# Side-chain replacements in a nanobody against a HerA barrel domain protein

The target was a helicase HerA barrel domain-containing protein from Chloroflexota.

Target sequence: MEPIFIGRVTRCSTRGFVGALRAPEPELPIFGGFCKAKAQQGKSHVIGAIYNISIEDDEFTRQMAATERPIEEELVDQQFLRQIPVEYGVLSIGYRANDQFIYALPPQPPLALAPIQVMTSEEIIDFTRQLNFIPLILSADNLPADDLLAACLKNAASIRKGPEQTSFLLEAGRYCARLLSDDLNRLENVLRNLQPEGMRRA

Starting nanobody, numbered sequentially along the chain: QVQLQESGGGLVQAGGSLRLSCTTSGFTVSEGLLSWFRQAPGEEREFVGRIDGDDGDTRYADSVKGRFTISRDNAKNTFYLQMNSLKTEDTAVYYCAAFYFWRQPIYWGQGTQVTVSS

Here is the predicted structure of the unmutated complex.
Amino acid sequence: MEPIFIGRVTRCSTRGFVGALRAPEPELPIFGGFCKAKAQQGKSHVIGAIYNISIEDDEFTRQMAATERPIEEELVDQQFLRQIPVEYGVLSIGYRANDQFIYALPPQPPLALAPIQVMTSEEIIDFTRQLNFIPLILSADNLPADDLLAACLKNAASIRKGPEQTSFLLEAGRYCARLLSDDLNRLENVLRNLQPEGMRRA
Amino acid sequence: QVQLQESGGGLVQAGGSLRLSCTTSGFTVSEGLLSWFRQAPGEEREFVGRIDGDDGDTRYADSVKGRFTISRDNAKNTFYLQMNSLKTEDTAVYYCAAFYFWRQPIYWGQGTQVTVSS
Repeated sequence: MEPIFIGRVTRCSTRGFVGALRAPEPELPIFGGFCKAKAQQGKSHVIGAIYNISIEDDEFTRQMAATERPIEEELVDQQFLRQIPVEYGVLSIGYRANDQFIYALPPQPPLALAPIQVMTSEEIIDFTRQLNFIPLILSADNLPADDLLAACLKNAASIRKGPEQTSFLLEAGRYCARLLSDDLNRLENVLRNLQPEGMRRA
Repeated sequence: QVQLQESGGGLVQAGGSLRLSCTTSGFTVSEGLLSWFRQAPGEEREFVGRIDGDDGDTRYADSVKGRFTISRDNAKNTFYLQMNSLKTEDTAVYYCAAFYFWRQPIYWGQGTQVTVSS
């Protein structure tokens, strides 16, 4: 098991936190990815869904973009050496304490500068065996909750194989349908974004 | 092709009862979510209740809870809305809807009028 770090907490609350990193070619974080950060002096981990990823420019980038005819070799060298600031929001969707997942807002947020880790495939499968994180995403304000939920569910499904993937998507769809049965607009948004091409029943 | 057809609507006195049926073809009731909605003139379509065709789990809008019951009959590929203790506020066009959890679209009936007179 090899931890993958995607930055550190810069602002925090029990509802969510902001992470930041600098990297020359940032491939992570991704929208709808699952991450964790230690809280309560290491006694727990806040589990989060990644959204609102911003890739910031800097003065050097603006100057190079404004250069009329930069030398291509110089551009490659400068891109390779510089660190691109990346900032992202994380929505709290549960926490882990005493080797158990609790699908509620954490008692305390992670502190500033706490490292943020990408969850492993095994951790994501374990966390998503129960679907009780779904209401925490759907109730979120000031973010595209339906899109985020669909991205999270697709992510969790993609790491599953064959019949397990199909079973997960069926159970997730059923959970969403039962939860959103009185809000057909949201239900249609989630199901449309969730539906894989090859999956069907008559 | 999937088709849903409501029946059983009509005129009824306040305090009375009425049973609506939704007969489906091309849709397997035991595998879907089965719902009733209603729409009064000038208002938005309102959720009435639903039943999970697999395990029979039900949920109702607060305005009808205790008075309305949804059921299904897998052999007839039909689901029902039993409406008791009807009020004038229940006057609306009632629509049945059904869908499978893993796919679009939501299938709708054409609606049946229920009129509750005082």

Every structure and outcome below was predicted by computation, and none was measured.

## p.Asp52Tyr

The p.Asp52Tyr mutant was predicted to be a far worse binder than the starting design. Asp52, in the binder's CDR2 loop, had formed salt bridges with Arg174 and Arg178, which lie about a turn apart on a target helix. With tyrosine there, the nanobody could not be placed reliably on the target. A small acid plausibly suited these positive charges better than a bulky, neutral ring. The starting design remained the incumbent, the best design so far.

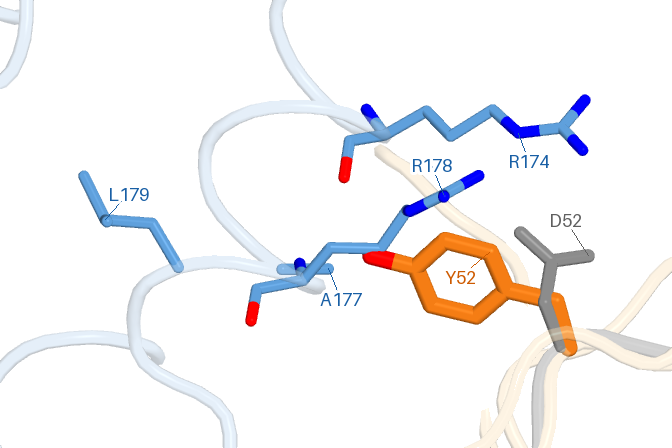
The p.Asp52Tyr mutant laid onto the earlier pose, with the old side chain in gray, the new one in orange and target residues, including Arg174 and Arg178, in blue. These views use one predicted model apiece and draw its polar contacts as dashes; the text goes by what most predictions agree on, which may be fewer bonds.

## p.Tyr100Lys

With p.Tyr100Lys, affinity for the target was expected to stay put. Neither side chain at this CDR3 position made a lasting contact, which may explain why a charge could replace a ring. Binder Gln104 lost its contacts with target Glu188 and Arg192 at no evident cost. The replacement was not kept.

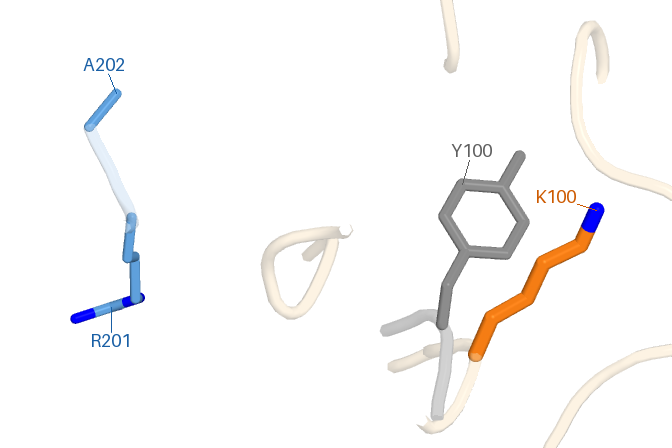
The site of p.Tyr100Lys, with target Arg201 and Ala202.

## p.Gln104Met

In the model, p.Gln104Met made the nanobody bind the target better. The CDR3 glutamine had hydrogen-bonded to the backbone of target Glu188 and rested against Arg192, whereas methionine lay against Glu188 and Leu191. Binder Arg103 and Ile106 lost contact with target Gln195 and Glu188, respectively. A flexible, nonpolar side chain beside a leucine was apparently worth more than the contacts surrendered. This mutant became the incumbent.

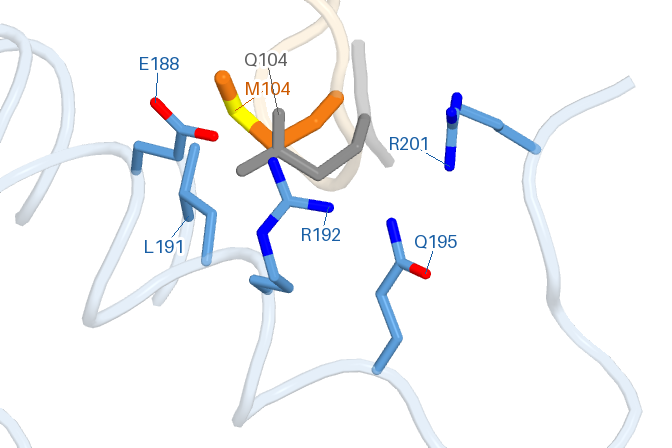
The p.Gln104Met replacement, with target residues including Glu188, Leu191 and Arg192.

## p.Trp102Gln

The p.Trp102Gln change was predicted to hurt binding. In CDR3, Trp102 had leaned on target Leu170 while its backbone hydrogen-bonded to target Gln195, and glutamine sustained neither interaction. Some packing appeared elsewhere, but binder Asp55 lost its salt bridge to target Arg174, and binder Phe99 parted from target Leu187. In this background, the cost could have come from the missing ring or from those wider shifts. The incumbent stood.

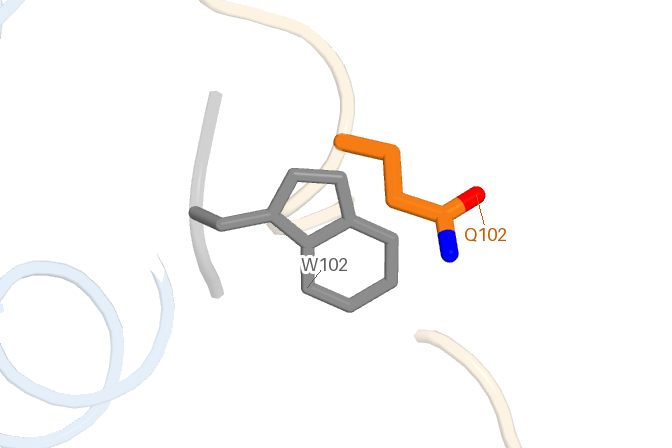
The site of p.Trp102Gln, with the old binder laid onto the new pose and no target residue near enough to draw.

## p.Asp52Gln/p.Arg103Lys

Predicted binding went down sharply with p.Asp52Gln/p.Arg103Lys. Binder Asp52 had paired with target Arg174 and Arg178, while Arg103 in CDR3 had only grazed target Gln195. The mutant gave no trustworthy complex from which to read new contacts. Losing the acid seemed the likelier cause, since lysine preserves arginine's charge, but this pair alone could not establish that. Neither replacement was kept.

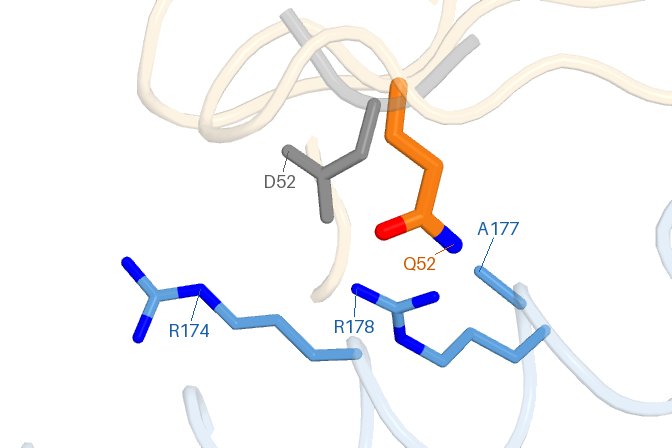
The p.Asp52Gln replacement in the double mutant, with target Arg174, Ala177 and Arg178.

## p.Asp52Gln

On its own, p.Asp52Gln gave a far worse predicted binder, again without a dependable placement on the target. The replacement at binder position 103 was therefore not needed for the damage. Glutamine can hydrogen-bond, but it offers target Arg174 and Arg178 no negative charge. Because residues as different as glutamine and tyrosine both fared badly, the charge of Asp52, perhaps together with its compactness, seemed to matter. The incumbent was unchanged.

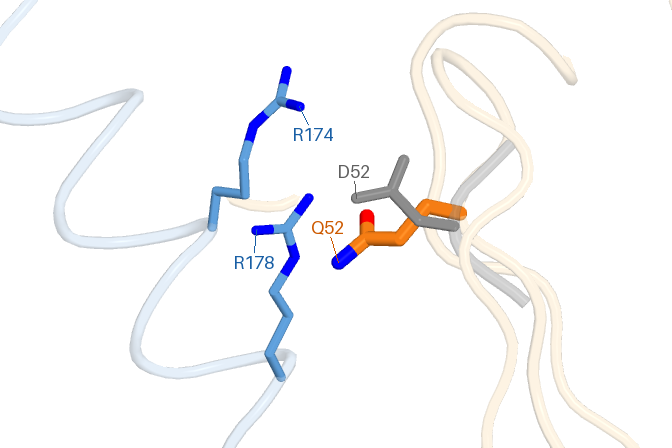
The single replacement p.Asp52Gln, with target Arg174 and Arg178.

## p.Asp57Gly/p.Phe101Val

With p.Asp57Gly/p.Phe101Val, affinity was expected to decrease greatly. Asp57 in CDR2 had lain against target Arg178 in a salt bridge, and Phe101 in CDR3 had covered target Arg174 and Ala177. How the mutant would sit on the target was uncertain. Glycine removes a charge and loosens the backbone, while valine offers much less surface than phenylalanine, so either or both could have been responsible. The pair was discarded.

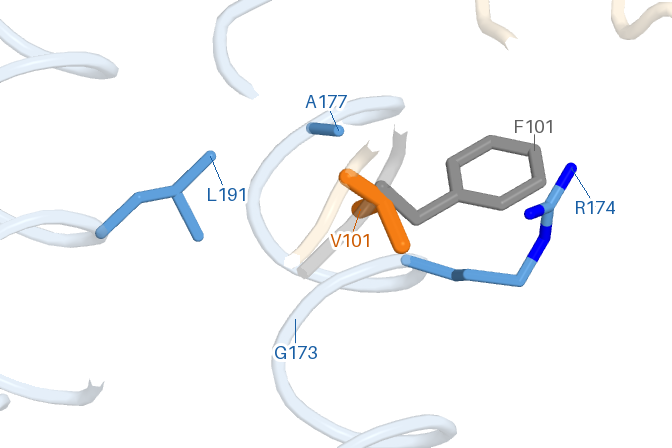
The p.Phe101Val replacement, with target Gly173, Arg174, Ala177 and Leu191.

## p.Asp54Gln/p.Asp55Leu

As modelled, p.Asp54Gln/p.Asp55Leu made the nanobody bind far worse. In the incumbent's CDR2, Asp54 had formed a salt bridge with target Arg174, and Asp55 with both Arg174 and Arg178. No convincing complex emerged once these acids were gone. This supported the idea that the arginines favor a cluster of negative charge, although it did not reveal each aspartate's share. Both aspartates were retained.

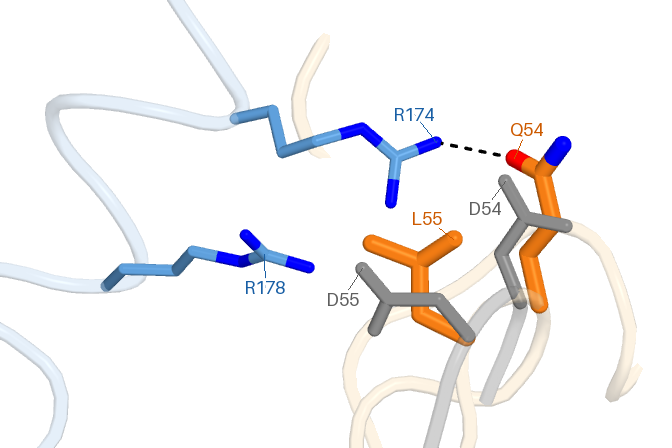
The p.Asp54Gln/p.Asp55Leu pair, with target Arg174 and Arg178.

## p.Pro105Ala

The p.Pro105Ala change helped predicted binding. Neither proline nor alanine at this CDR3 position engaged the target consistently, so direct contacts did not explain the gain.

Elsewhere, binder Leu33 and Phe99 gained packing against target Arg178 and Gly173, respectively, and the backbone of binder Arg103 hydrogen-bonded to target Gln195. Meanwhile, binder Arg50 let go of target Arg178, and binder Phe101 of target Ala177. Proline restricts the backbone, so its removal may have let the loop settle differently. The new incumbent carried Ala105 alongside Met104.

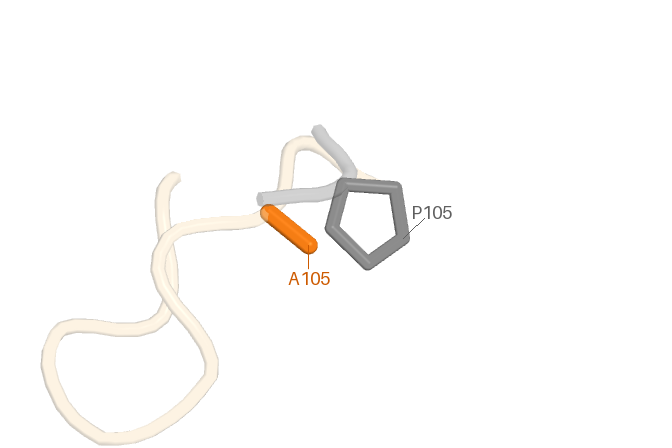
The site of p.Pro105Ala, with the old binder laid onto the new pose and no target residue within drawing range.

## p.Asp57Gln

Computed binding stayed about level with p.Asp57Gln. The CDR2 glutamine gave up the aspartate's packing and salt bridge with target Arg178, and binder Asp55 also lost its bridge to target Arg174. The remaining acids may have been enough to satisfy these arginines. The earlier result for p.Asp57Gly/p.Phe101Val was thus hard to blame on lost charge alone. The incumbent kept Asp57.

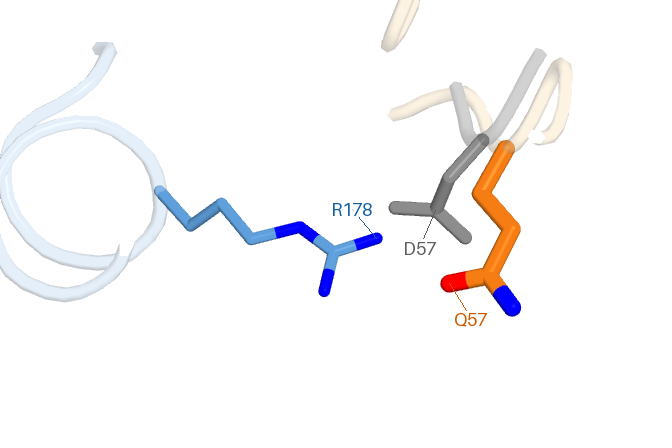
The p.Asp57Gln replacement, with target Arg178.

## p.Phe99Asn

The p.Phe99Asn mutant was predicted to be a far worse binder. Phe99 in CDR3 had covered a nonpolar patch formed by target Gly173, Ala177, Leu187 and Leu191, whereas asparagine only brushed the alanine and leucines. Binder Met104 also traded target Leu170 for Gln195. Glycine and alanine leave room on a helix surface for a large ring, and a short, polar amide probably filled that space poorly. The replacement was dropped.

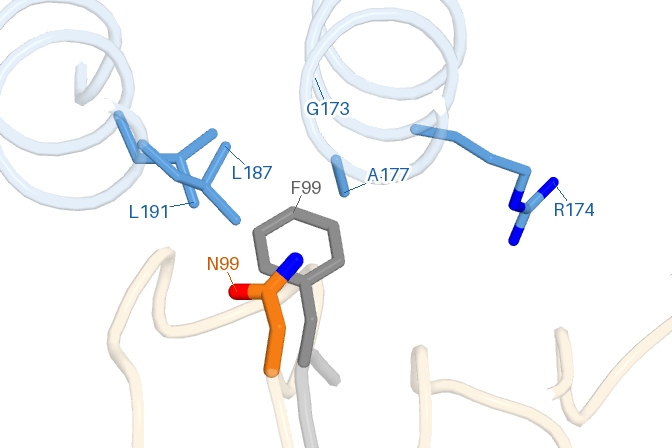
The site of p.Phe99Asn, with target residues including Gly173, Ala177, Leu187 and Leu191.

## p.Ala97Val/p.Trp102Gln

With p.Ala97Val/p.Trp102Gln, affinity was expected to increase. At the base of CDR3, Val97 made only glancing contact with target Leu184, as alanine had. Binder Gln102 scarcely reached target Leu170 and Met199, where tryptophan had packed, and binder Phe99 lost target Leu187.

These contacts did not account for the improvement. Valine may have supported the loop, but it was never tested alone, and the earlier, unfavorable p.Trp102Gln mutant had still carried Pro105. The credit therefore belonged to the pair in this background, and both replacements entered the incumbent.

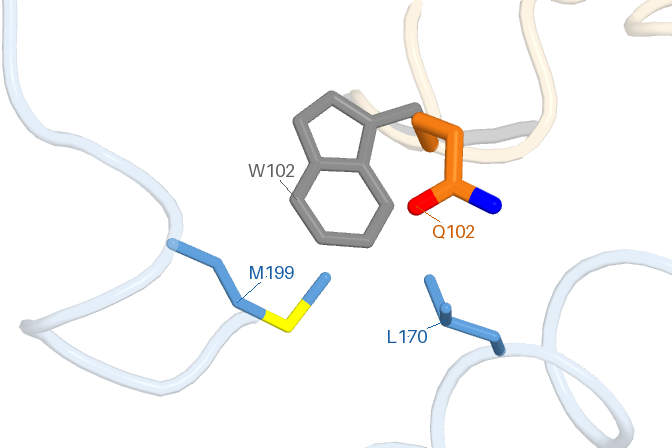
The p.Trp102Gln replacement in the double mutant, with target Leu170 and Met199.

## p.Asp55Gln/p.Phe99Leu

In the prediction, p.Asp55Gln/p.Phe99Leu made the nanobody bind far worse. Binder Asp55 had bridged to target Arg174 and Arg178, but glutamine merely skimmed Arg178. Binder Leu99 kept the ring's contacts with target Ala177 and Leu191 while losing Gly173, and other CDR2 contacts thinned as well. Reduced charge and a smaller nonpolar side chain were both plausible causes, and they could not be separated. The incumbent stood.

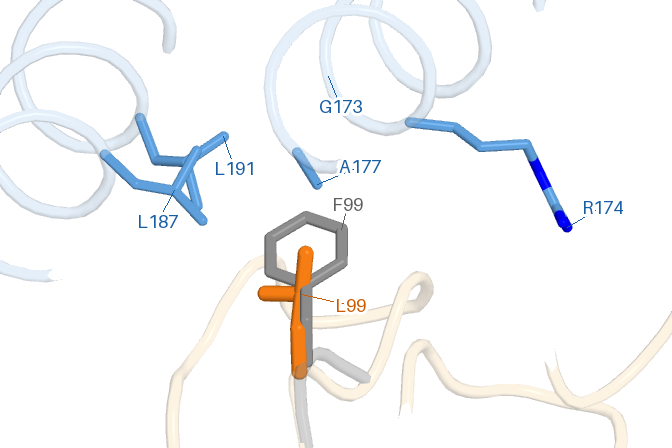
The p.Phe99Leu replacement, with target residues including Gly173, Ala177 and Leu191.

## p.Arg50His/p.Ile106Tyr

The p.Arg50His/p.Ile106Tyr change was roughly neutral for modelled binding. In CDR2, histidine preserved arginine's packing and hydrogen bond with target Ser181, while shedding both the packing and the like-charge proximity to target Arg178. In CDR3, tyrosine only lightly met target Leu184, Leu187 and Glu188, against which isoleucine had rested. New contacts arose elsewhere, including binder Met104 with target Leu169. Gains and losses may have cancelled, and neither replacement was carried forward.

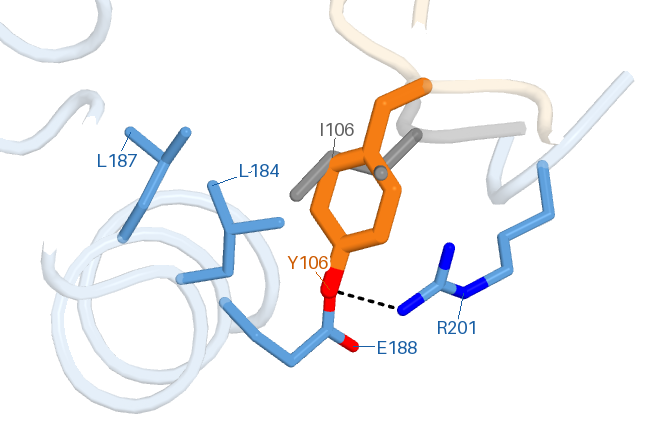
The p.Ile106Tyr replacement, with target Leu184, Leu187, Glu188 and Arg201.

## p.Asp57Glu/p.Arg59Tyr

Predicted binding hardly moved with p.Asp57Glu/p.Arg59Tyr, both in CDR2. Glutamate, a longer acid, maintained the packing and salt bridge with target Arg178. Tyrosine lost arginine's salt bridge to target Asp182 and its hydrogen bond to the backbone of target Leu179. Those interactions appeared dispensable, unless glutamate was compensating for them. The incumbent was retained.

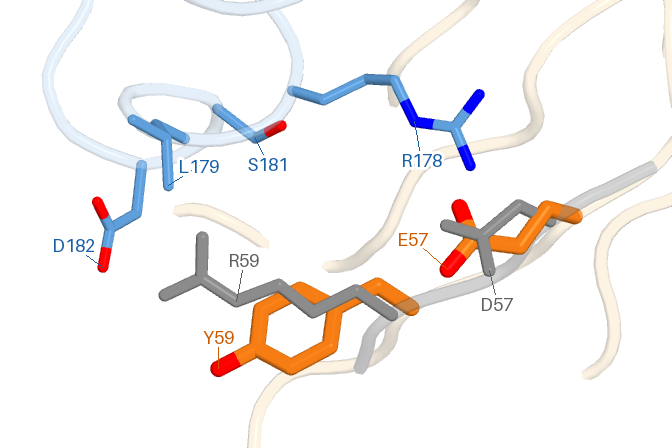
The p.Asp57Glu/p.Arg59Tyr pair, with target Arg178, Leu179, Ser181 and Asp182.

## p.Phe99Tyr/p.Tyr100His

The p.Phe99Tyr/p.Tyr100His mutant was predicted to be a better binder. In CDR3, Tyr99 covered target Gly173, Ala177 and Leu191 just as phenylalanine had, and position 100 still lacked a persistent partner. Binder Met104 gained packing against target Leu169. The result fitted a preference for an aromatic ring at position 99, but the contacts did not show which replacement supplied the gain. Both passed into the incumbent.

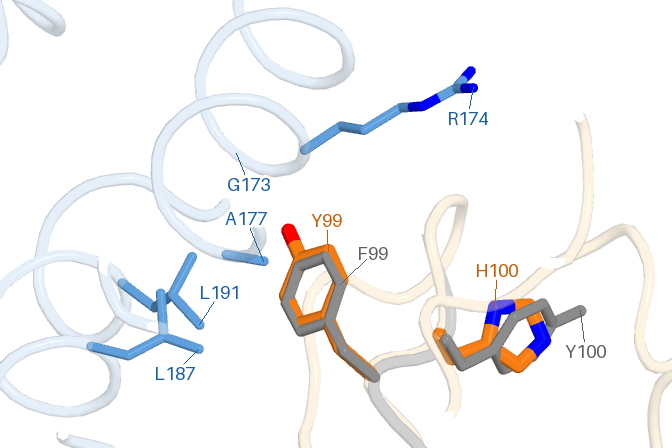
The p.Phe99Tyr/p.Tyr100His pair, with target residues including Gly173, Ala177 and Leu191.

## p.Arg59His

With p.Arg59His, affinity was expected to remain about the same. Like tyrosine before it, histidine at this CDR2 position lost the interactions with target Leu179 and Asp182, this time with no second replacement to compensate. Polar contacts compete with water, which may be why these added so little. The replacement was not adopted.

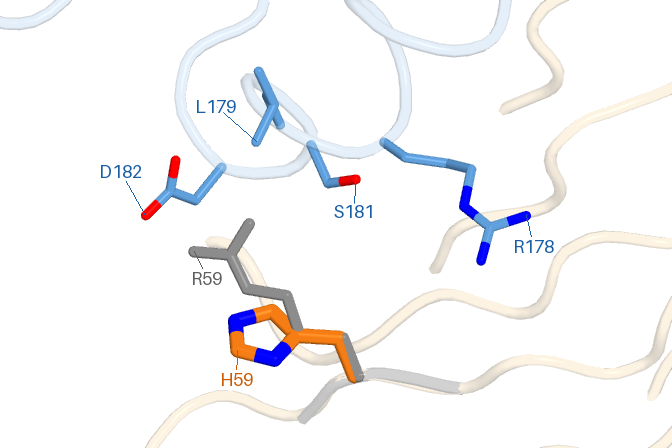
The site of p.Arg59His, with target Arg178, Leu179, Ser181 and Asp182.

## p.Ala97Val/p.Phe99Tyr/p.Tyr100His/p.Trp102Gln/p.Gln104Met/p.Pro105Ala

The best design of the series combined these six CDR3 replacements. It was predicted to bind far better than the start, and its interface was modelled with confidence.

Final sequence: QVQLQESGGGLVQAGGSLRLSCTTSGFTVSEGLLSWFRQAPGEEREFVGRIDGDDGDTRYADSVKGRFTISRDNAKNTFYLQMNSLKTEDTAVYYCVAYHFQRMAIYWGQGTQVTVSS

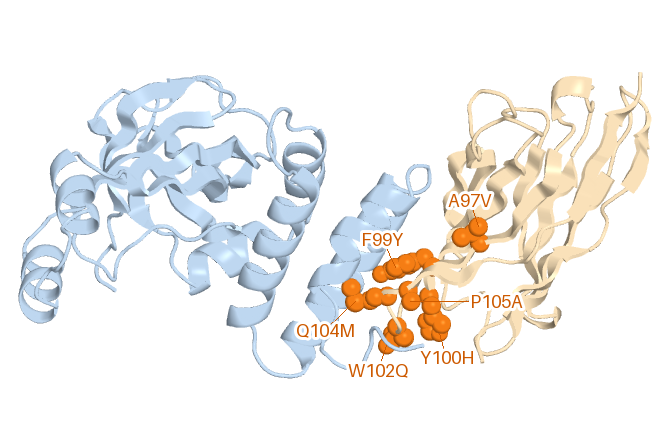
The whole final complex, with the target in pale blue, the binder in pale orange and the side chains that differ from the start as orange spheres.

## What this target wants from a binder

The predictions favored an acidic CDR2 facing target Arg174 and Arg178. The clearest case was binder Asp52, while the evidence for Asp54 and Asp55 came only from double mutants. Not every salt bridge mattered equally, since binder Asp57 and Arg59 could each lose their charge with little predicted effect.

They also favored nonpolar packing from CDR3. An aromatic ring at binder position 99 suited target Gly173, Ala177 and Leu191, and methionine at 104 ultimately lay against target Leu169, Leu170, Leu194 and Gln195. Alanine was preferred to proline at binder position 105, while Val97 with Gln102, and Tyr99 with His100, were supported as pairs. Framework residues Phe37 and Trp108 covered target Leu184 but were never varied.

The changes to avoid, on these predictions, were neutralizing binder Asp52, removing Asp54 and Asp55 together, and placing a small polar residue at position 99. Leucine at 99 and valine at 101 also warranted caution, because each replaced a binder ring in a double mutant that fared far worse.